# Fitting a small binder to a greasy pocket and its charged rim

A phenylalanine on a helix forms part of a greasy pocket on this target, next to an exposed strand and a loop rich in charge. A binder here has to satisfy all three. The target is a sugar tyrosine-protein kinase from *Citrobacter amalonaticus*, and the stretch used may be a single domain of it. The binder is a 65-residue miniprotein.

Target sequence: MVYRLYAEVRNEAQEKVAYFQSLYNKNDFSNMYANGTNDFQKITSKEDFFMLMRKKKEILGDFIKSDLISSNVINANVVVLTYRSTYTHYSLVEEFTLMRKDDSDKLRLGTYFIDDGGKRGKVIKL

Starting binder sequence: MTLDERIAAAKEKARSIQAAGKKDPKLLVSEVQVRVDDDDNVYVDVYFGKFPIRMALSIPIGRNQ

Predicted complex (target, then binder):
Amino acid sequence: MVYRLYAEVRNEAQEKVAYFQSLYNKNDFSNMYANGTNDFQKITSKEDFFMLMRKKKEILGDFIKSDLISSNVINANVVVLTYRSTYTHYSLVEEFTLMRKDDSDKLRLGTYFIDDGGKRGKVIKL
Amino acid sequence: MTLDERIAAAKEKARSIQAAGKKDPKLLVSEVQVRVDDDDNVYVDVYFGKFPIRMALSIPIGRNQ
Repeated sequence: MVYRLYAEVRNEAQEKVAYFQSLYNKNDFSNMYANGTNDFQKITSKEDFFMLMRKKKEILGDFIKSDLISSNVINANVVVLTYRSTYTHYSLVEEFTLMRKDDSDKLRLGTYFIDDGGKRGKVIKL
Repeated sequence: MTLDERIAAAKEKARSIQAAGKKDPKLLVSEVQVRVDDDDNVYVDVYFGKFPIRMALSIPIGRNQ
């Protein structure tokens, strides 16, 4: 019973990420933003989200493909997915946290982080 | 360029980006750092946005000369 629920929410989370990547390629940032959690939207204005997505598109280009590195089902309502993603100009690591209030709700984007694959090495003070 | 020279160049570039972000908040630059990895590659890491959405993009400095 718990195994089936976790497998279902993990699959739903991966489908949501695929949906986000398709919206990104279509420049449908409005629907991406609408699929953020209430807390995500409270902290990140729509204007700032659009600016970040436009900057992402300018620097990275279009999404091409991704390979799932890890999935971590925290509970039936919170899934953390980490991908090695290939965009037109770069390959990098993306981390999506998908969240919902309960199993009758849809998963939405709670957090999103990307970088070039790690914070390896020593940070030098400016 | 030596490692020290690459670090100095990276600091100069990092400070320039930081200053640009202060002048224009629409750039959404939240943090800039200089990083040296285990192979002595030097990067300027530029962070755009902040929790809950942040993008860190790295600019390599000078090793391929």

That phenylalanine is the target's Phe40. With the target's Ile43, Phe49 and Leu52, it receives the binder's Phe51, Pro52 and Ile53. The binder's third strand pairs with the target strand around Tyr112 and Ile114, and its first strand pairs with Lys122 and Ile124. Between these lies the target's charged loop, from Asp115 to Lys122.

Structures and verdicts alike are computed, not measured: each effect on binding reflects how a structure prediction model rated the interface.

## 1. R35Y

The edit is on the binder's first strand. Arg35 forms a salt bridge with the target's Asp116, and its side chain hydrogen-bonds to the backbone of the target's Arg120. The candidate is favored by the calculation and becomes the current lead. Tyr35 packs on the target's Lys119, Gly121 and Lys122, and hydrogen-bonds to the backbone of Arg120 and Gly121. Tyrosine can both pack and hydrogen-bond, which may be why it suits this mixed surface.

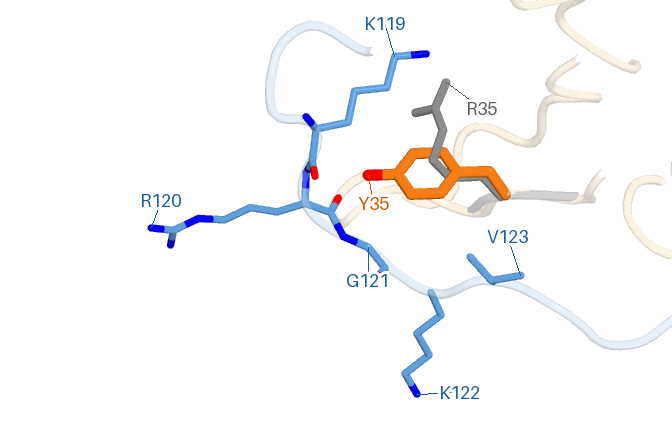
R35Y, with the old side chain in gray, the new one in orange and the target's Lys119, Arg120, Gly121, Lys122 and Val123 in blue. Only one of the repeated predictions is pictured each time, with dashes for its possible hydrogen bonds; the text goes by what most predictions agree on, which may be fewer bonds.

## 2. I53V and A56Y

Both edits are on the binder's third strand. Ile53 packs on the target's Phe40, Thr44, Phe49, Leu52 and Tyr112. Ala56 touches Asp115 and pairs through its backbone with Ile114. Together the edits outperform the current lead in silico, and they are carried forward. Val53 keeps Phe40, Phe49 and Leu52. Tyr56 packs on the target's Gly117, and its side chain hydrogen-bonds to the backbone of Gly118. Elsewhere, the binder's Lys26 gains a salt bridge with the target's Asp48. Tyrosine offers far more surface than alanine, a likely help, though the pair can't be separated.

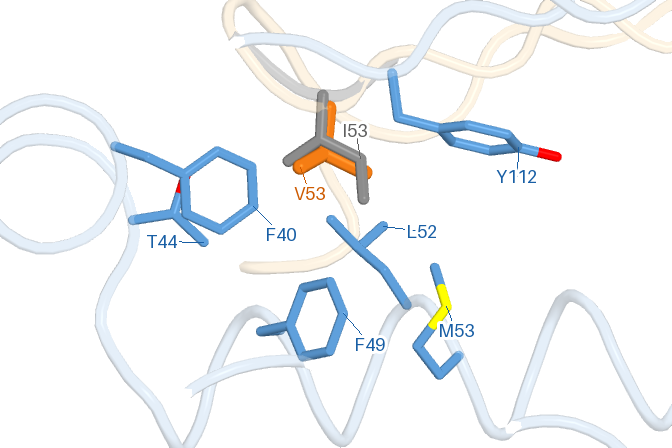
I53V, shown with the target's Phe40, Thr44, Phe49, Leu52, Met53 and Tyr112.

## 3. V36A, P52L and R54F

Val36 packs on the target's Ile124, and Pro52 on Phe40, Ile43 and Thr111. Arg54 packs on Phe113, and all three binder residues also pair with the target through their backbones. This candidate is strongly disfavored by the calculation, so the current lead stays. The model finds no reliable placement for the new side chains, so there are no contacts to explain the result or to show which edit matters most.

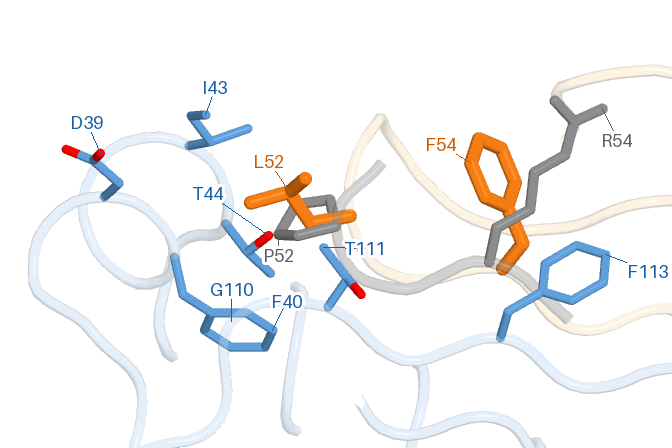
P52L and R54F, shown with the target's Asp39, Phe40, Ile43, Thr44, Gly110, Thr111 and Phe113.

## 4. Q33E, Y43R and Y56S

Gln33 makes only marginal contact with the target's Val123. Tyr43 packs on Lys119, and Tyr56 reaches Gly117 and Gly118. The candidate is predicted to impair binding severely and is dropped. Arg43 hydrogen-bonds to the backbone of Gly118 and Lys119 but lies close to the target's Arg120, where like charges should repel. Ser56 hydrogen-bonds to Arg120 and to the backbone of Ile114, while the Lys26 salt bridge with Asp48 disappears. The three edits can't be told apart.

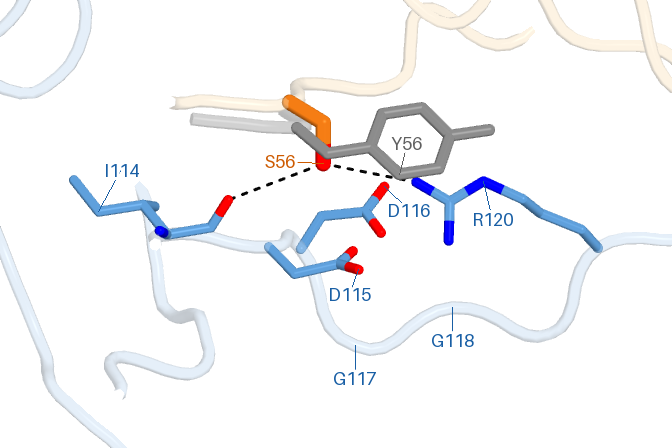
Y56S, shown with the target's Ile114, Asp115, Asp116, Gly117, Gly118 and Arg120.

## 5. D45I, F51M and I59E

Asp45's side chain hydrogen-bonds to the backbone of the target's Gly118. Phe51 packs on Ile43, Thr111 and Phe113, and the binder's Ile59 packs on the target's own Ile59. In silico, the trio underperforms the current lead by a wide margin, and the lead is unchanged. None of the new side chains is placed with confidence. Putting glutamate's charge against a greasy isoleucine may contribute, but the shared result doesn't isolate it.

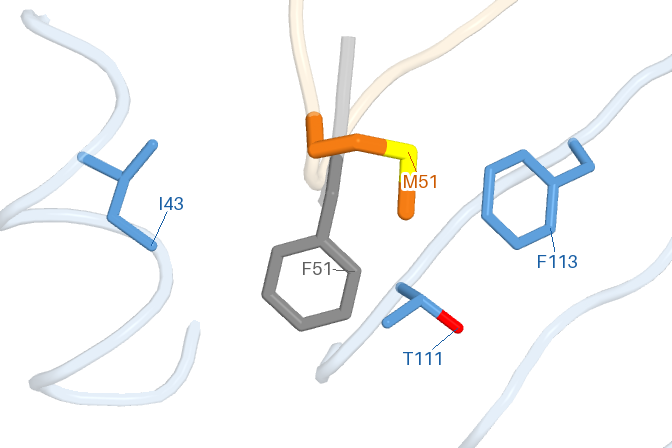
F51M, shown with the target's Ile43, Thr111 and Phe113.

## 6. Y56F

This single edit removes only a hydroxyl. Tyr56 packs on the target's Gly117, and its side chain hydrogen-bonds to the backbone of Gly118. The calculation rates the candidate about level with the current lead, which keeps its tyrosine. Phe56 loses the bond to Gly118 but packs on the target's Asp115, Asp116 and Gly117. The aromatic ring, common to both, probably matters more here than the hydroxyl.

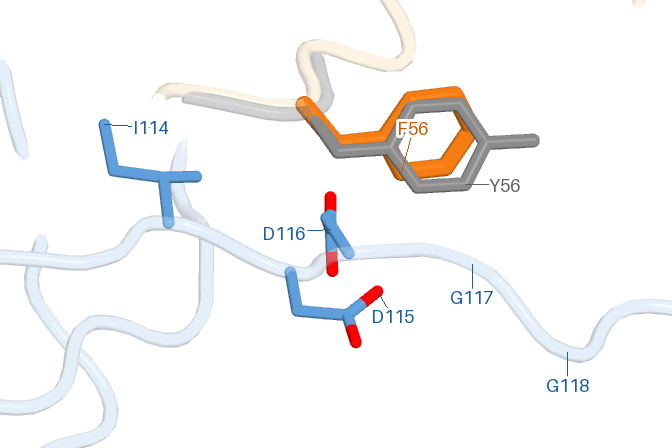
Y56F, shown with the target's Ile114, Asp115, Asp116, Gly117 and Gly118.

## 7. Q18L and Y56S

Gln18, on the binder's helix, only grazes the target's Leu126. Tyr56 packs on Gly117 and bonds to Gly118. This pair is predicted to impair binding by a large margin, and the current lead holds. Leu18 still only grazes Leu126. Ser56 hydrogen-bonds to the target's Asp115 but loses the packing on Gly117, and Lys26 again lets go of Asp48. Serine is too small to replace a ring's contact surface, a plausible part of the loss.

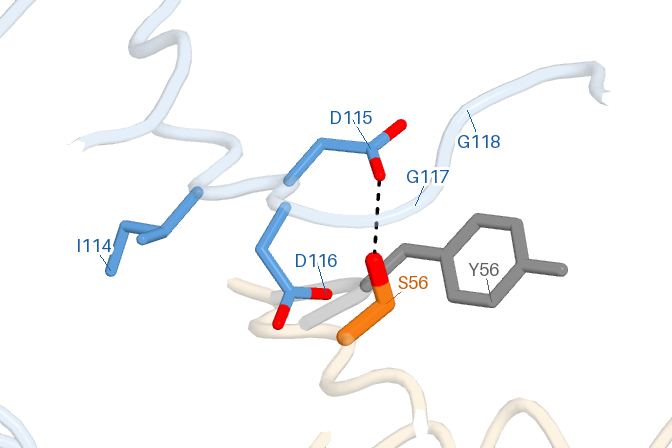
Y56S, shown with the target's Ile114, Asp115, Asp116, Gly117 and Gly118.

## 8. V34Y, V53A and P60W

Val34 packs on the target's Ile124 and pairs with its backbone. Val53 packs on Phe40, Phe49 and Leu52, and Pro60 on Tyr90. The calculation strongly disfavors the combination, so nothing is carried forward. The new side chains have no dependable position. Alanine would fill less of the greasy pocket than valine, which may contribute, but two other edits changed alongside it.

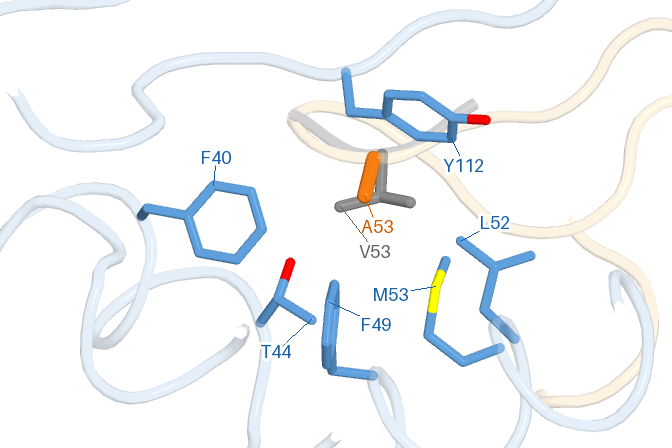
V53A, shown with the target's Phe40, Thr44, Phe49, Leu52, Met53 and Tyr112.

## 9. A14Y and F48S

Ala14, on the binder's helix, packs on the target's Leu126. Phe48, on the second strand, packs on Lys55 and Ile59. The candidate falls far behind the current lead in silico and is set aside. Neither new residue can be placed with confidence. Serine is small and polar, so it probably covers the target's Ile59 poorly, but A14Y may share the blame.

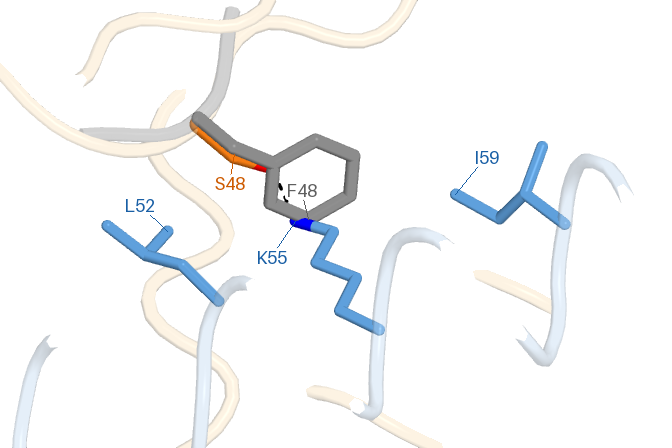
F48S, shown with the target's Leu52, Lys55 and Ile59.

## 10. D45S and V53F

Asp45's side chain hydrogen-bonds to the backbone of the target's Gly118, and Val53 packs on Phe40, Phe49 and Leu52. Together the edits are predicted to impair binding greatly, and the current lead remains. Their contacts can't be read with any certainty. Phenylalanine is much larger than valine and may be too big for this spot, though D45S also changes a polar contact.

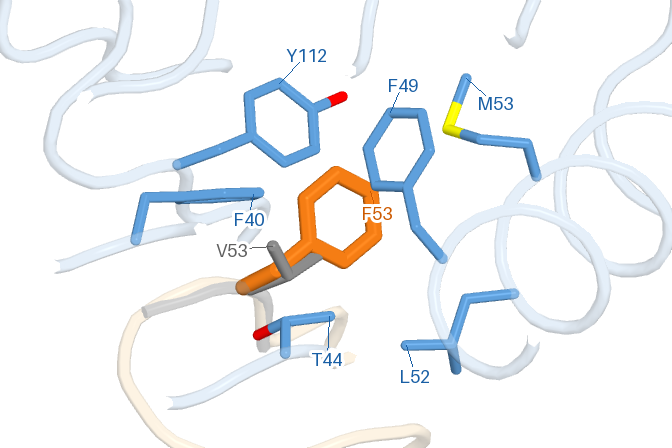
V53F, shown with the target's Phe40, Thr44, Phe49, Leu52, Met53 and Tyr112.

## 11. L27I, Y35W and N64R

Leu27 packs on the target's Met51 and Lys55. In the current lead, Tyr35 packs on Val123, and Asn64 has no lasting contact. The trio is heavily disfavored by the calculation, and the lead doesn't change. Ile27 keeps Met51 but loses Lys55. Trp35 spreads across the target's Lys119 to Val123, and Arg64 still makes no stable contact. The wider contact of Trp35 gives no hint of so large a drop, so the cause stays open.

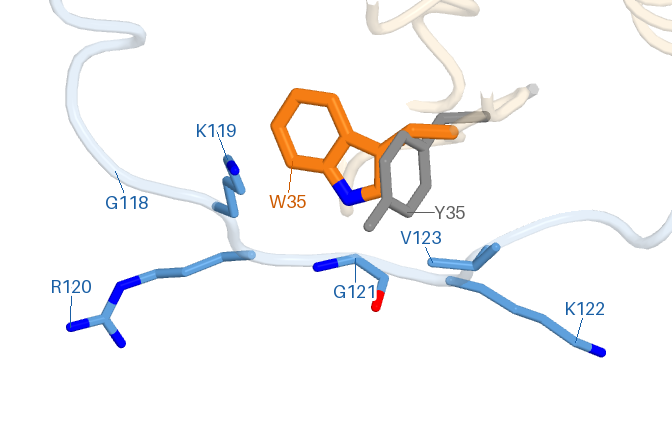
Y35W, shown with the target's Gly118, Lys119, Arg120, Gly121, Lys122 and Val123.

## 12. Q18I and Y56M

Gln18 grazes the target's Leu126, while Tyr56 packs on Gly117 and bonds to the backbone of Gly118. This candidate underperforms badly in silico, leaving the current lead in place. Ile18 touches no more than before. Met56 packs on the target's Asp115 and Asp116, but the bond to Gly118 and the Lys26 salt bridge with Asp48 are gone. Methionine has bulk but no aromatic ring, which may count against it here.

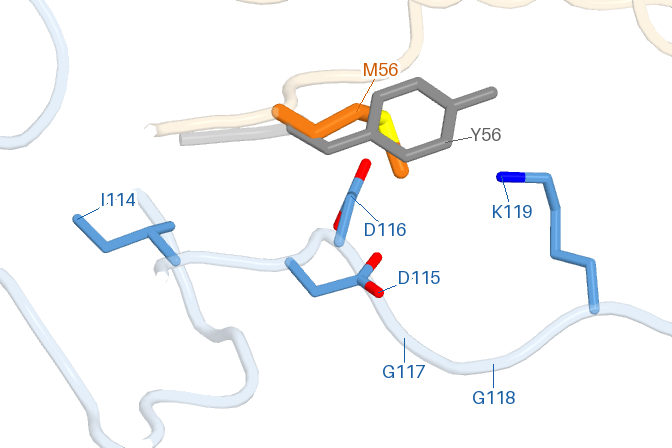
Y56M, shown with the target's Ile114, Asp115, Asp116, Gly117, Gly118 and Lys119.

## 13. A20E, Y35R and F51Y

Ala20, on the binder's helix, sits at the margin near the target's Lys55. Tyr35 packs on Val123, and Phe51 on Ile43, Thr111 and Phe113. The combination is predicted to improve binding and becomes the current lead, with arginine back at position 35. Glu20 forms a salt bridge with the target's Lys55, though Glu58 is a like charge nearby. Arg35 packs on Arg120 and Gly121 and hydrogen-bonds to the backbone of Arg120. Tyr51 keeps all of Phe51's contacts. The new opposite-charge pair is a likely contributor, but no single edit can claim the gain.

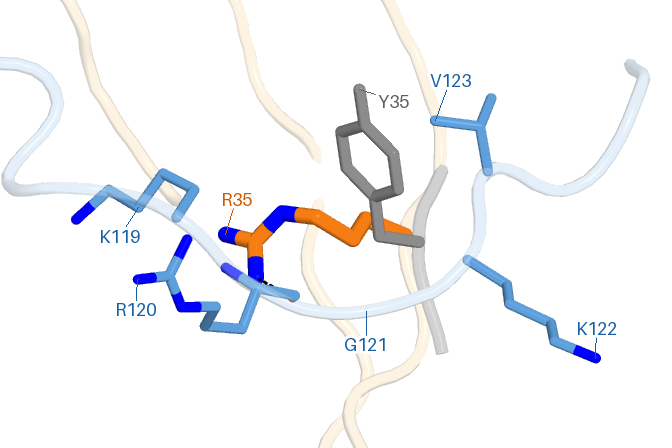
Y35R, shown with the target's Lys119, Arg120, Gly121, Lys122 and Val123.

## 14. K50S, M55F and Y56S

Lys50 has no stable contact. Met55 packs on the target's Leu52, Lys56, Tyr112 and Ile114, and Tyr56 on Asp115, Asp116 and Lys119. The calculation counts strongly against this candidate, and the current lead stands. Phe55 gains Lys55 and Ile59 but loses Tyr112. Ser56 gives up its predecessor's packing, and the salt bridges from Glu20 to Lys55 and from Lys26 to Glu47 vanish. Losing the ring at position 56 may again contribute, but the edits remain entangled.

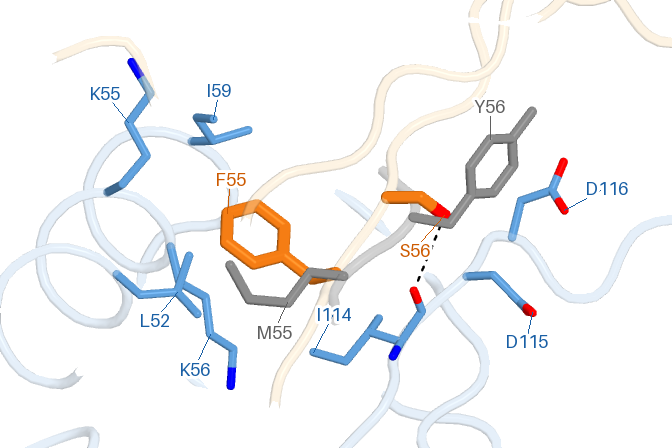
M55F and Y56S, shown with the target's Leu52, Lys55, Lys56, Ile59, Ile114, Asp115 and Asp116.

## 15. V53W

Val53 packs on the target's Phe40, Phe49 and Leu52, and this time it changes alone. The candidate is predicted to impair binding sharply, so valine stays. The model can't settle on a position for Trp53. Since nothing else differs, the result belongs to this edit, and tryptophan's bulk is the likeliest problem.

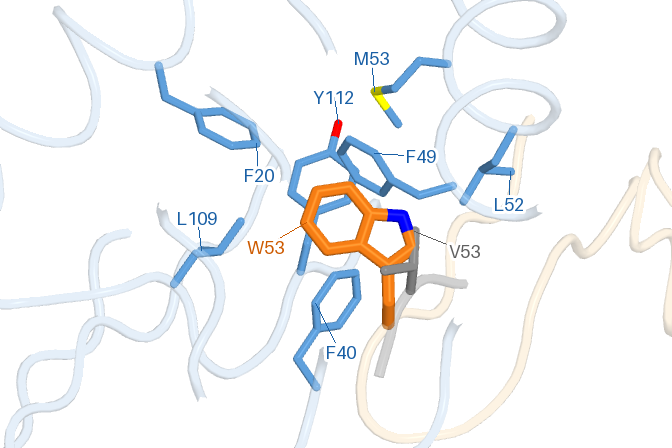
V53W, shown with the target's Phe20, Phe40, Phe49, Leu52, Met53, Leu109 and Tyr112.

## 16. S58F and I59W

Ser58 lies at the fringe of the target's Tyr90, and the binder's Ile59 packs on the target's Ile59. The pair is disfavored by the calculation, clearly but less drastically than many others, and the current lead is kept. Phe58 packs on the target's Lys119, and its backbone hydrogen-bonds to Tyr90. Trp59 still packs on Ile59. These contacts look no poorer than before, so they don't explain the drop.

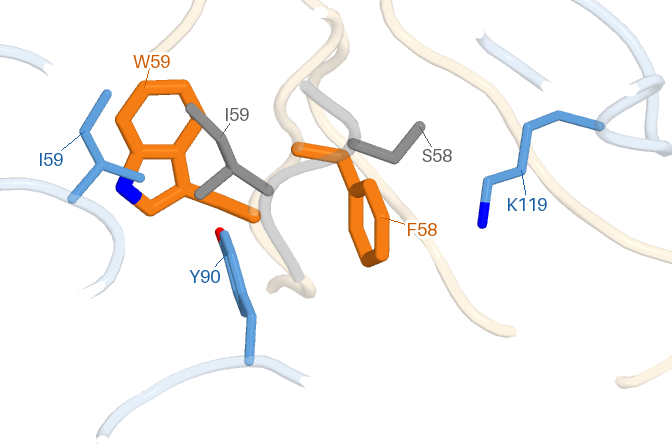
S58F and I59W, shown with the target's Ile59, Tyr90 and Lys119.

## 17. Q18P and I59N

Gln18 grazes the target's Leu126 from the helix, and the binder's Ile59 packs on the target's Ile59. Together the edits are predicted to weaken binding severely, and the current lead is untouched. Neither new residue has a trustworthy position. Asparagine is polar where the target offers a greasy isoleucine, a plausible factor, but the proline placed in a helix could matter as much.

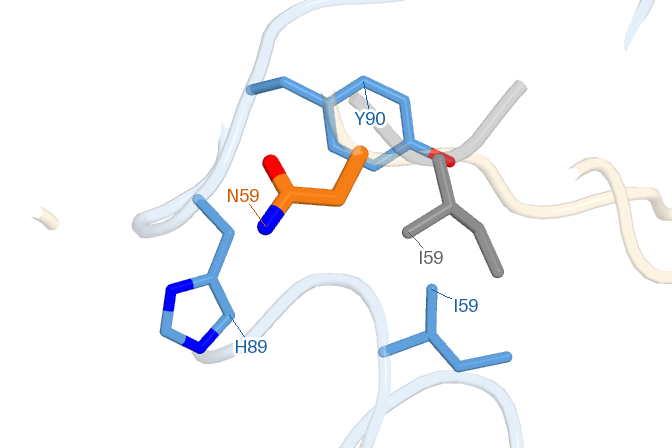
I59N, shown with the target's Ile59, His89 and Tyr90.

## The overall best

The best design is the one from candidate 13. It differs from the start by A20E, F51Y, I53V and A56Y, and it is predicted to bind far better than the starting design.

Final binder sequence: MTLDERIAAAKEKARSIQAEGKKDPKLLVSEVQVRVDDDDNVYVDVYFGKYPVRMYLSIPIGRNQ

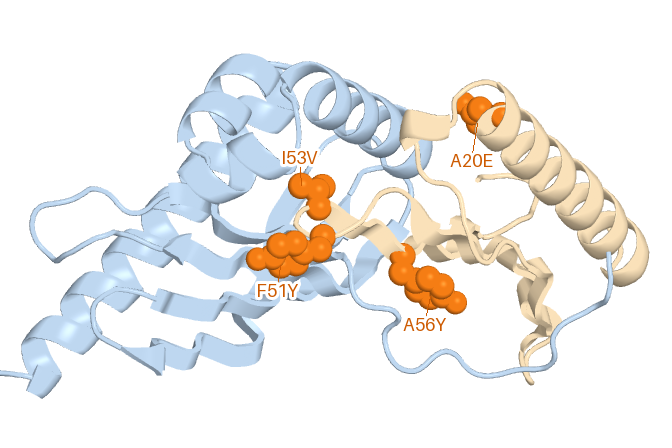
The whole final complex, with the target in pale blue, the binder in pale orange and the side chains that differ from the start as orange spheres.

## What this target wants from a binder

The predictions favor a snug, greasy fit around the target's Phe40. Valine at binder position 53 is the best choice seen: tryptophan alone fails badly, and phenylalanine and alanine fail in combinations. Next to it, position 51 accepts phenylalanine or tyrosine, while methionine appears only in a failed trio.

At position 56, beside the target's Asp115 to Gly118, the predictions favor an aromatic ring. Tyrosine and phenylalanine score alike, while serine and methionine do poorly every time, though always with other edits. Position 35 is less clear. Tyrosine and arginine each appear in a winning step, and tryptophan only in a losing group.

Along the helical face, greasy residues at 48 and 59 suit the target's Ile59. Polar or charged replacements there coincide with large predicted losses, though never alone. Charge looks more useful at the rim, with Glu20 facing the target's Lys55 and Lys26 facing Glu47.

The strand pairing at Val34, Val36, Pro52 and Arg54 is best left alone, since every candidate that changes it fares far worse, again with edits combined. What to avoid, then, is oversized residues at 53, small or non-aromatic ones at 56, and polar ones against the target's Ile59.